# Fitting a nanobody to a helix of a bacterial PBP domain-containing protein

The surface covered by this nanobody was a short helical stretch of a bacterial PBP domain-containing protein, with arginines and an aspartate at one end and an exposed valine and phenylalanine at the other.

Target sequence: MKRITWLILLFFTSISPVSQAVEVITHPDLKIESLSAIKARNIFSMRSHNWPDGSPVRVYVLSDDNDLHKQFSKQKLGIFPYKLRRVWDRYVFSGTGQAPITVENEDEMIEVISTTKGAIGYANKGSVNVHIIEIR

Starting nanobody: QLQLVESGGGLVQAGGSLRLSCTASGSFTLMGWFRQGPGKEREFVAVIRQSSESTYYVDSVKGRFTISRDNAKNTLYLQMNSLKSEDTAVYYCAAIYISPFGPPFYWGKGTRVTVSS

Nothing here was measured; every structure and outcome is a computed prediction. Residues are numbered sequentially along each chain, not by an antibody scheme.

At the start, binder residues Leu30, Phe34, Phe44, Val47, Ala94, Ile96 and Phe105 surrounded target Phe93, while binder Arg49 and Tyr56 met the charged end. Each round tested one replacement against the parent sequence, meaning the best design up to that point.

## Round 1: R49S

Grafting R49S onto the parent sequence loosened its predicted grip. Binder Arg49 had formed a salt bridge with target Asp89 and rested against target Arg85 despite their like charges. The serine variant could not be placed reliably, perhaps because a short, neutral side chain cannot preserve that bridge.

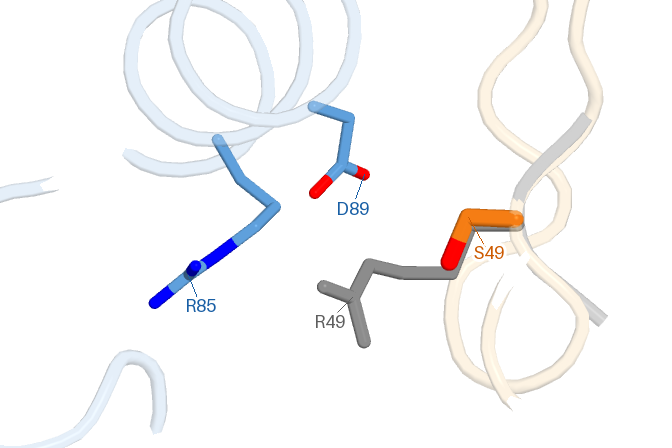
R49S overlaid on the parent pose near target Arg85 and Asp89, with the old side chain gray, the new one orange and target residues blue. Throughout, dashed lines are the polar contacts of just the one model drawn; some don't hold up in repeat predictions, and the text doesn't count them.

## Round 2: M31I

For M31I, the computed verdict was an impaired binder. Binder Met31 had only grazed target Phe93, and isoleucine left the binding pose uncertain. So slight a contact does not explain the loss.

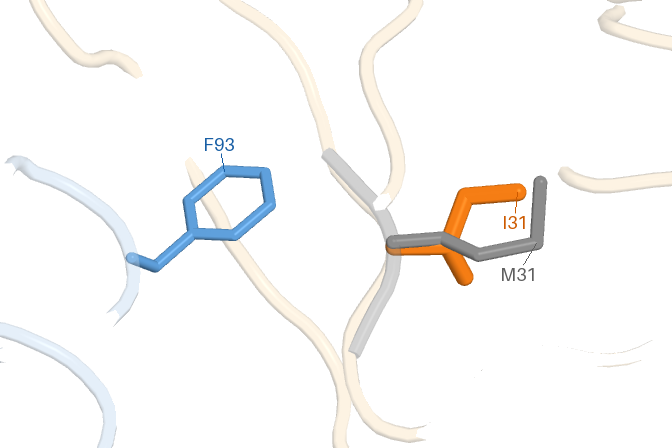
M31I beside target Phe93.

## Round 3: L30Y

L30Y impaired binding in the model. Binder Leu30 had lain against target Asp89 and Phe93, and no dependable pose emerged with tyrosine. The larger ring may have been hard to fit against the helix.

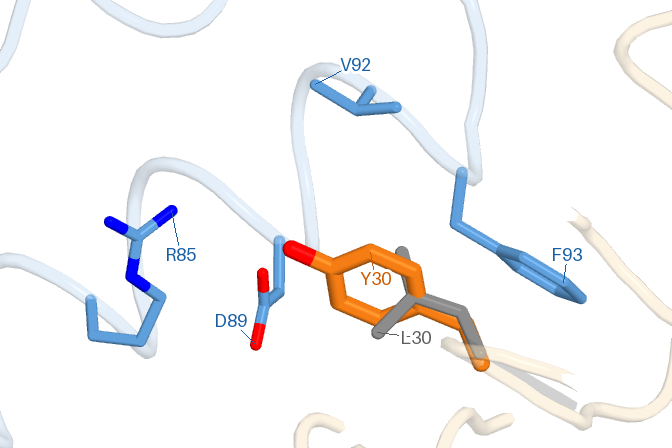
L30Y overlaid on the parent pose, with target Arg85, Asp89, Val92 and Phe93.

## Round 4: R49I

The binder bearing R49I was predicted to engage the target less tightly than the parent sequence, and its placement was unclear. Isoleucine offers more hydrocarbon than serine, but it too lacks arginine's charge and reach toward target Asp89, a plausible cause of both losses.

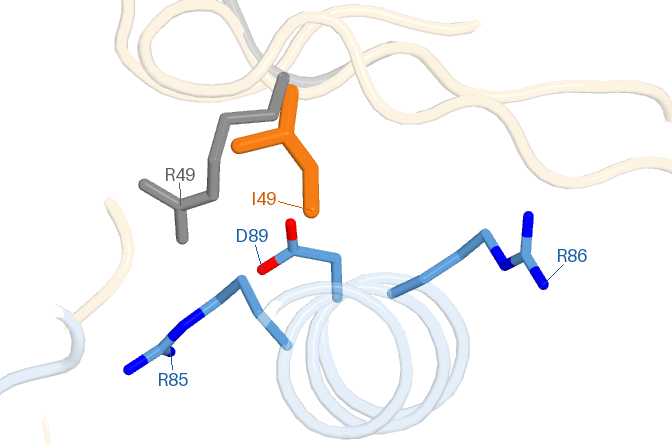
R49I overlaid on the parent pose, with target Arg85, Arg86 and Asp89.

## Round 5: G32T

G32T was expected to weaken binding. Binder Gly32 had made glancing contact with target Phe93, and the threonine variant found no convincing pose. Having no side chain, glycine may have left room that the target's ring needed.

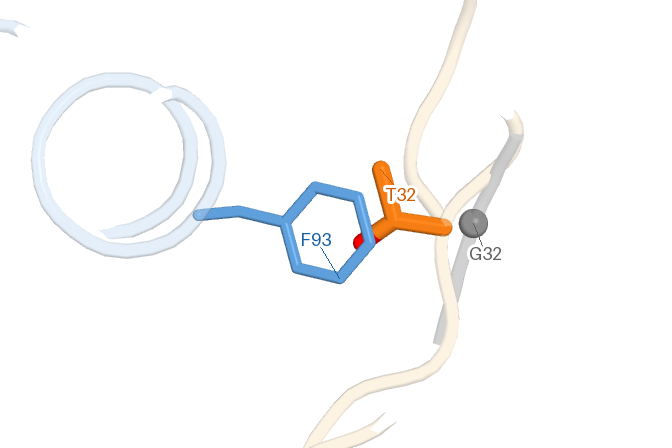
G32T overlaid on the parent pose near target Phe93.

## Round 6: P103Q

Introducing P103Q improved the predicted grip, and the replacement was carried forward. Binder Pro103, in the third hypervariable loop (CDR3), had made no lasting target contact, whereas glutamine brushed target Val92. Elsewhere, binder Leu30 gained packing against Val92, and binder Phe44 lost its contact with target Arg90. Removing proline's backbone constraint may have let the loop settle differently.

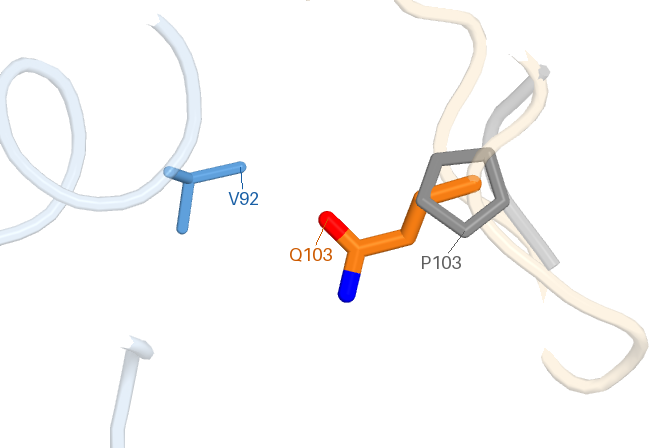
P103Q beside target Val92.

## Round 7: A95F

The predicted verdict on A95F was a severely impaired binder. Binder Ala95 had scarcely reached target Phe93, but both its chain neighbours pressed against that ring. The variant had no reliable pose, possibly because the added bulk displaced them.

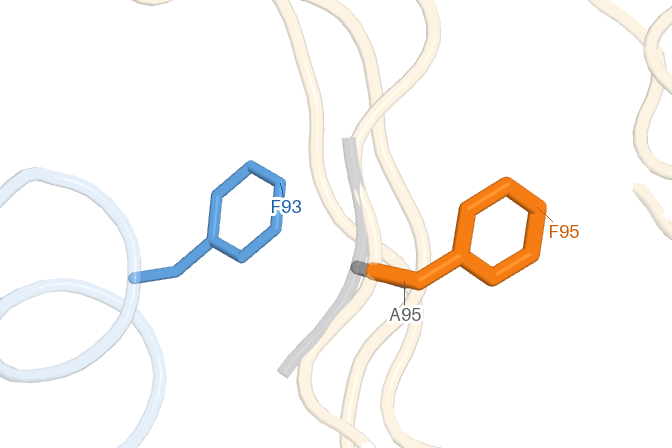
A95F overlaid on the parent pose near target Phe93.

## Round 8: I98L

I98L greatly impaired modelled binding. Binder Ile98 had only skimmed target Val92, yet leucine left the complex poorly defined. The contacts do not explain so large an effect from moving one branch of a side chain.

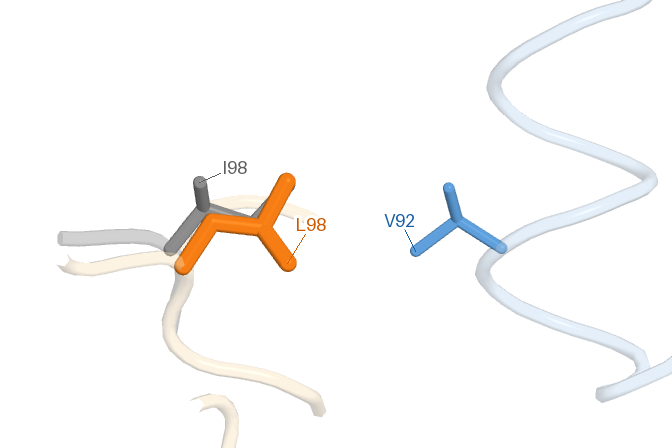
I98L beside target Val92.

## Round 9: G32R

With G32R, the binder was predicted to hold the target far less tightly than the parent sequence did. Glycine's light contact with target Phe93 gave way to an uncertain pose. As with threonine, crowding was a likely cause, perhaps compounded by a charge in nonpolar surroundings.

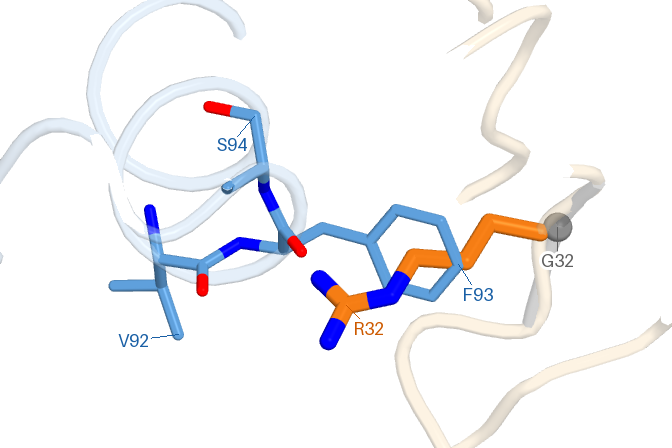
G32R overlaid on the parent pose, with target Val92, Phe93 and Ser94.

## Round 10: F105R

F105R was expected to improve binding greatly, and it joined the parent sequence. Binder Phe105 had leaned on target Phe93, whereas arginine hydrogen-bonded to the backbone of target Val92 and Phe93. Binder Phe34 also gained packing against target Ser94. The last turn of a helix exposes carbonyl oxygens that lack partners within the helix, so arginine probably helped by capping them.

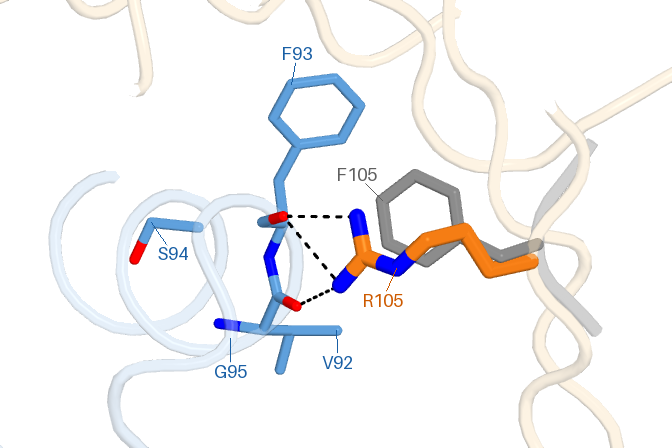
F105R with target Val92, Phe93, Ser94 and Gly95.

## Round 11: Y56D

Adding Y56D tightened the computed grip, and this replacement was kept too. Binder Tyr56 had rested against target Arg86 and Arg90. Aspartate preserved both contacts and added a salt bridge to Arg90, suggesting that a negative charge suited this basic patch. Target Arg90 also gained a backbone hydrogen bond with binder Tyr57, although it now lay near the like charge of binder Lys62.

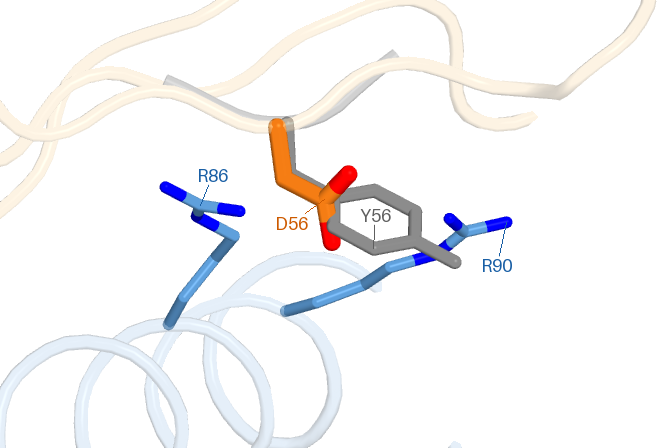
Y56D with target Arg86 and Arg90.

## Round 12: I98P

For I98P, the modelled verdict was a weaker binder. The faint contact between binder Ile98 and target Val92 no longer held with proline. Together with the leucine result, this hinted that isoleucine helped shape CDR3.

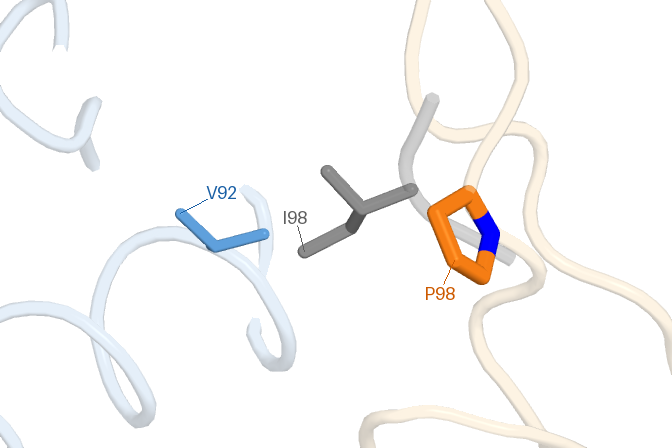
I98P near target Val92.

## Round 13: R49W

R49W sharply impaired predicted binding. Tryptophan lay against target Arg86 and Asp89 and hydrogen-bonded to the latter, but arginine's salt bridge and its contact with target Arg85 were gone. Binder Leu30 also lost its packing against target Val92, and binder Asp56 against target Arg86. Fewer like-charge encounters, including the separation of binder Lys62 from target Arg90, apparently did not compensate.

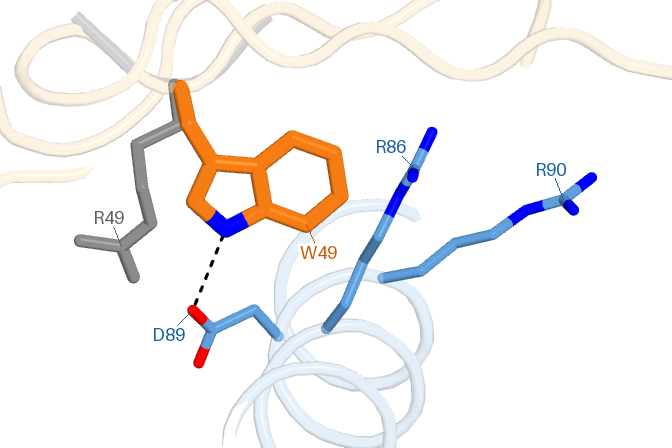
R49W with the parent overlaid on the new pose, showing target Arg86, Asp89 and Arg90.

## Round 14: S54E

The binder bearing S54E was predicted to engage the target about as tightly as the parent sequence, which was retained. Binder Ser54 had just reached target Arg86, while glutamate formed a salt bridge with it and packed against target Tyr82. The cost of desolvating and ordering a flexible, charged side chain may have cancelled the gain.

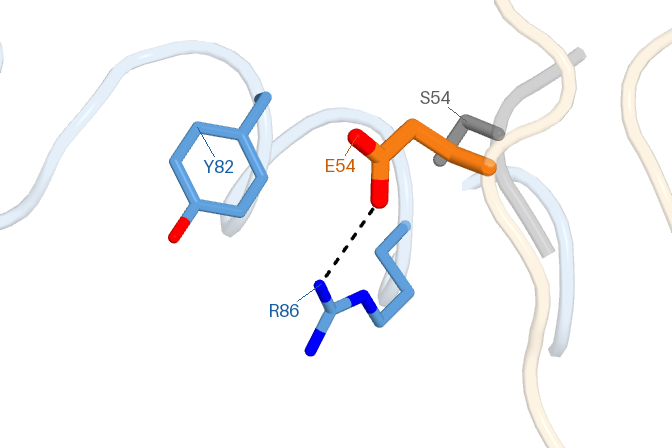
S54E with target Tyr82 and Arg86.

## Round 15: G102S

G102S was expected to leave binding much as it was, and was not adopted. Neither glycine nor serine made a persistent target contact at this CDR3 position, which fitted the neutral result.

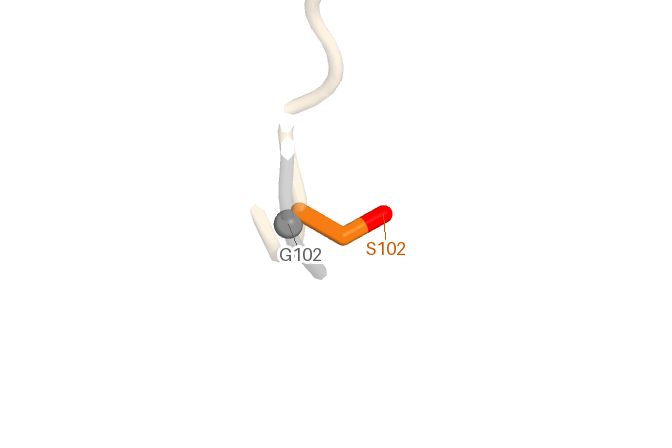
G102S, with no target residue close enough to be drawn.

## Round 16: M31E

Grafting M31E onto the parent sequence greatly loosened its predicted grip. Binder Met31 had been at the fringe of target Phe93, and the glutamate variant could not be positioned with confidence. A charge may have been poorly tolerated so near the hydrophobic cluster.

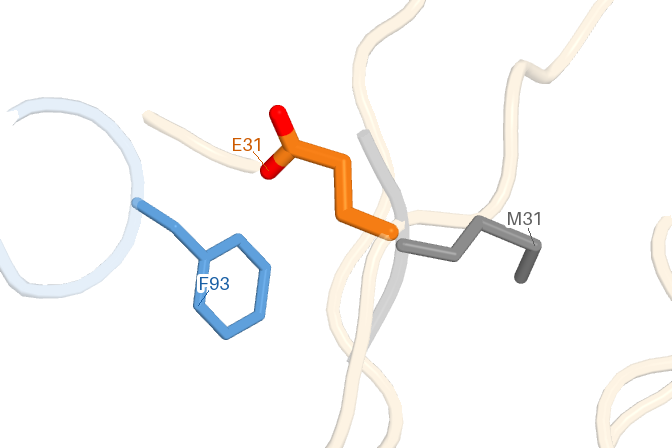
M31E overlaid on the parent pose near target Phe93.

## Round 17: A94S

The computed verdict on A94S was a roughly equivalent binder, so alanine stayed. Both side chains at binder position 94 packed against target Phe93, suggesting that there was room for an added hydroxyl but little benefit from it.

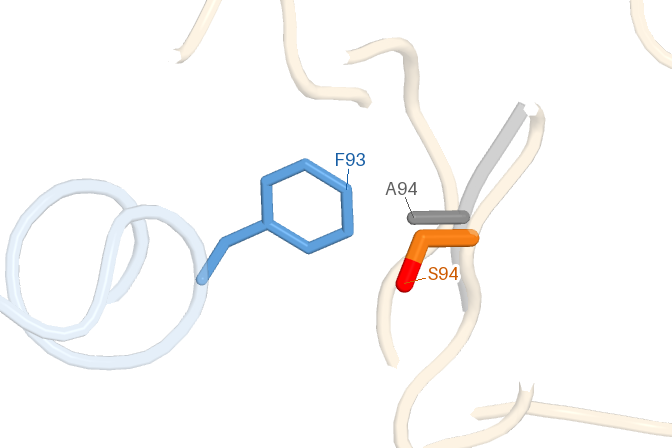
A94S beside target Phe93.

## Round 18: M31G

M31G hardly moved predicted binding and was not carried forward. Like binder Met31, glycine only grazed target Phe93. The methionine side chain therefore seemed dispensable, and isoleucine and glutamate had probably hurt through what they introduced: branching near the backbone and charge, respectively.

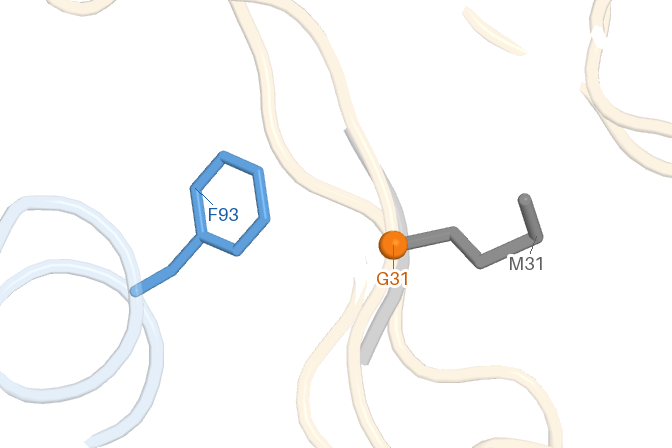
M31G beside target Phe93.

## The resulting design

The best design carried P103Q/F105R/Y56D. It was predicted to bind far better than the starting nanobody, and its interface was modelled with confidence.

Final sequence: QLQLVESGGGLVQAGGSLRLSCTASGSFTLMGWFRQGPGKEREFVAVIRQSSESTDYVDSVKGRFTISRDNAKNTLYLQMNSLKSEDTAVYYCAAIYISPFGQPRYWGKGTRVTVSS

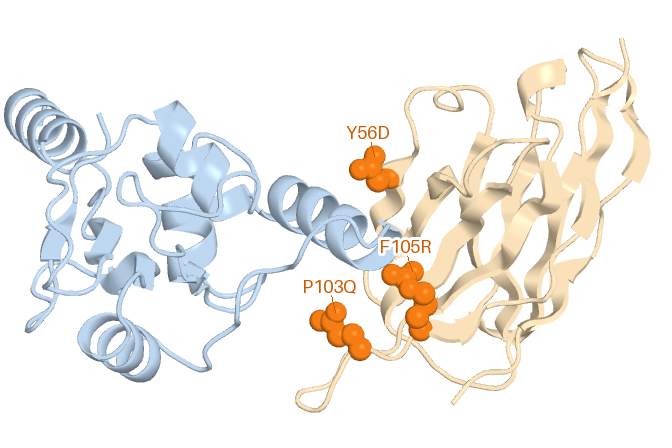
The final complex, with the target pale blue, the binder pale orange and the P103Q/F105R/Y56D side chains as orange spheres.

## What this target wants from a binder

The predictions favored a hydrophobic pocket for target Phe93, built from binder Leu30, Phe34, Phe44, Val47, Ala94 and Ile96, with Leu30 and Ile96 also covering target Val92. At the end of the helix, they strongly preferred arginine to phenylalanine at binder position 105, where it donated hydrogen bonds to the target backbone. Nearby, glutamine was preferred to proline at 103. Along the charged stretch they favored complementary pairs: binder Arg49 with target Asp89, and binder Asp56 with target Arg90.

On the binder, the predictions argued against enlarging Leu30, Gly32 or Ala95, exchanging Arg49 for a neutral residue, putting isoleucine or glutamate at 31, or replacing Ile98 with leucine or proline. Glycine at 31, glutamate at 54 and serine at 94 or 102 were each tolerated without a predicted gain.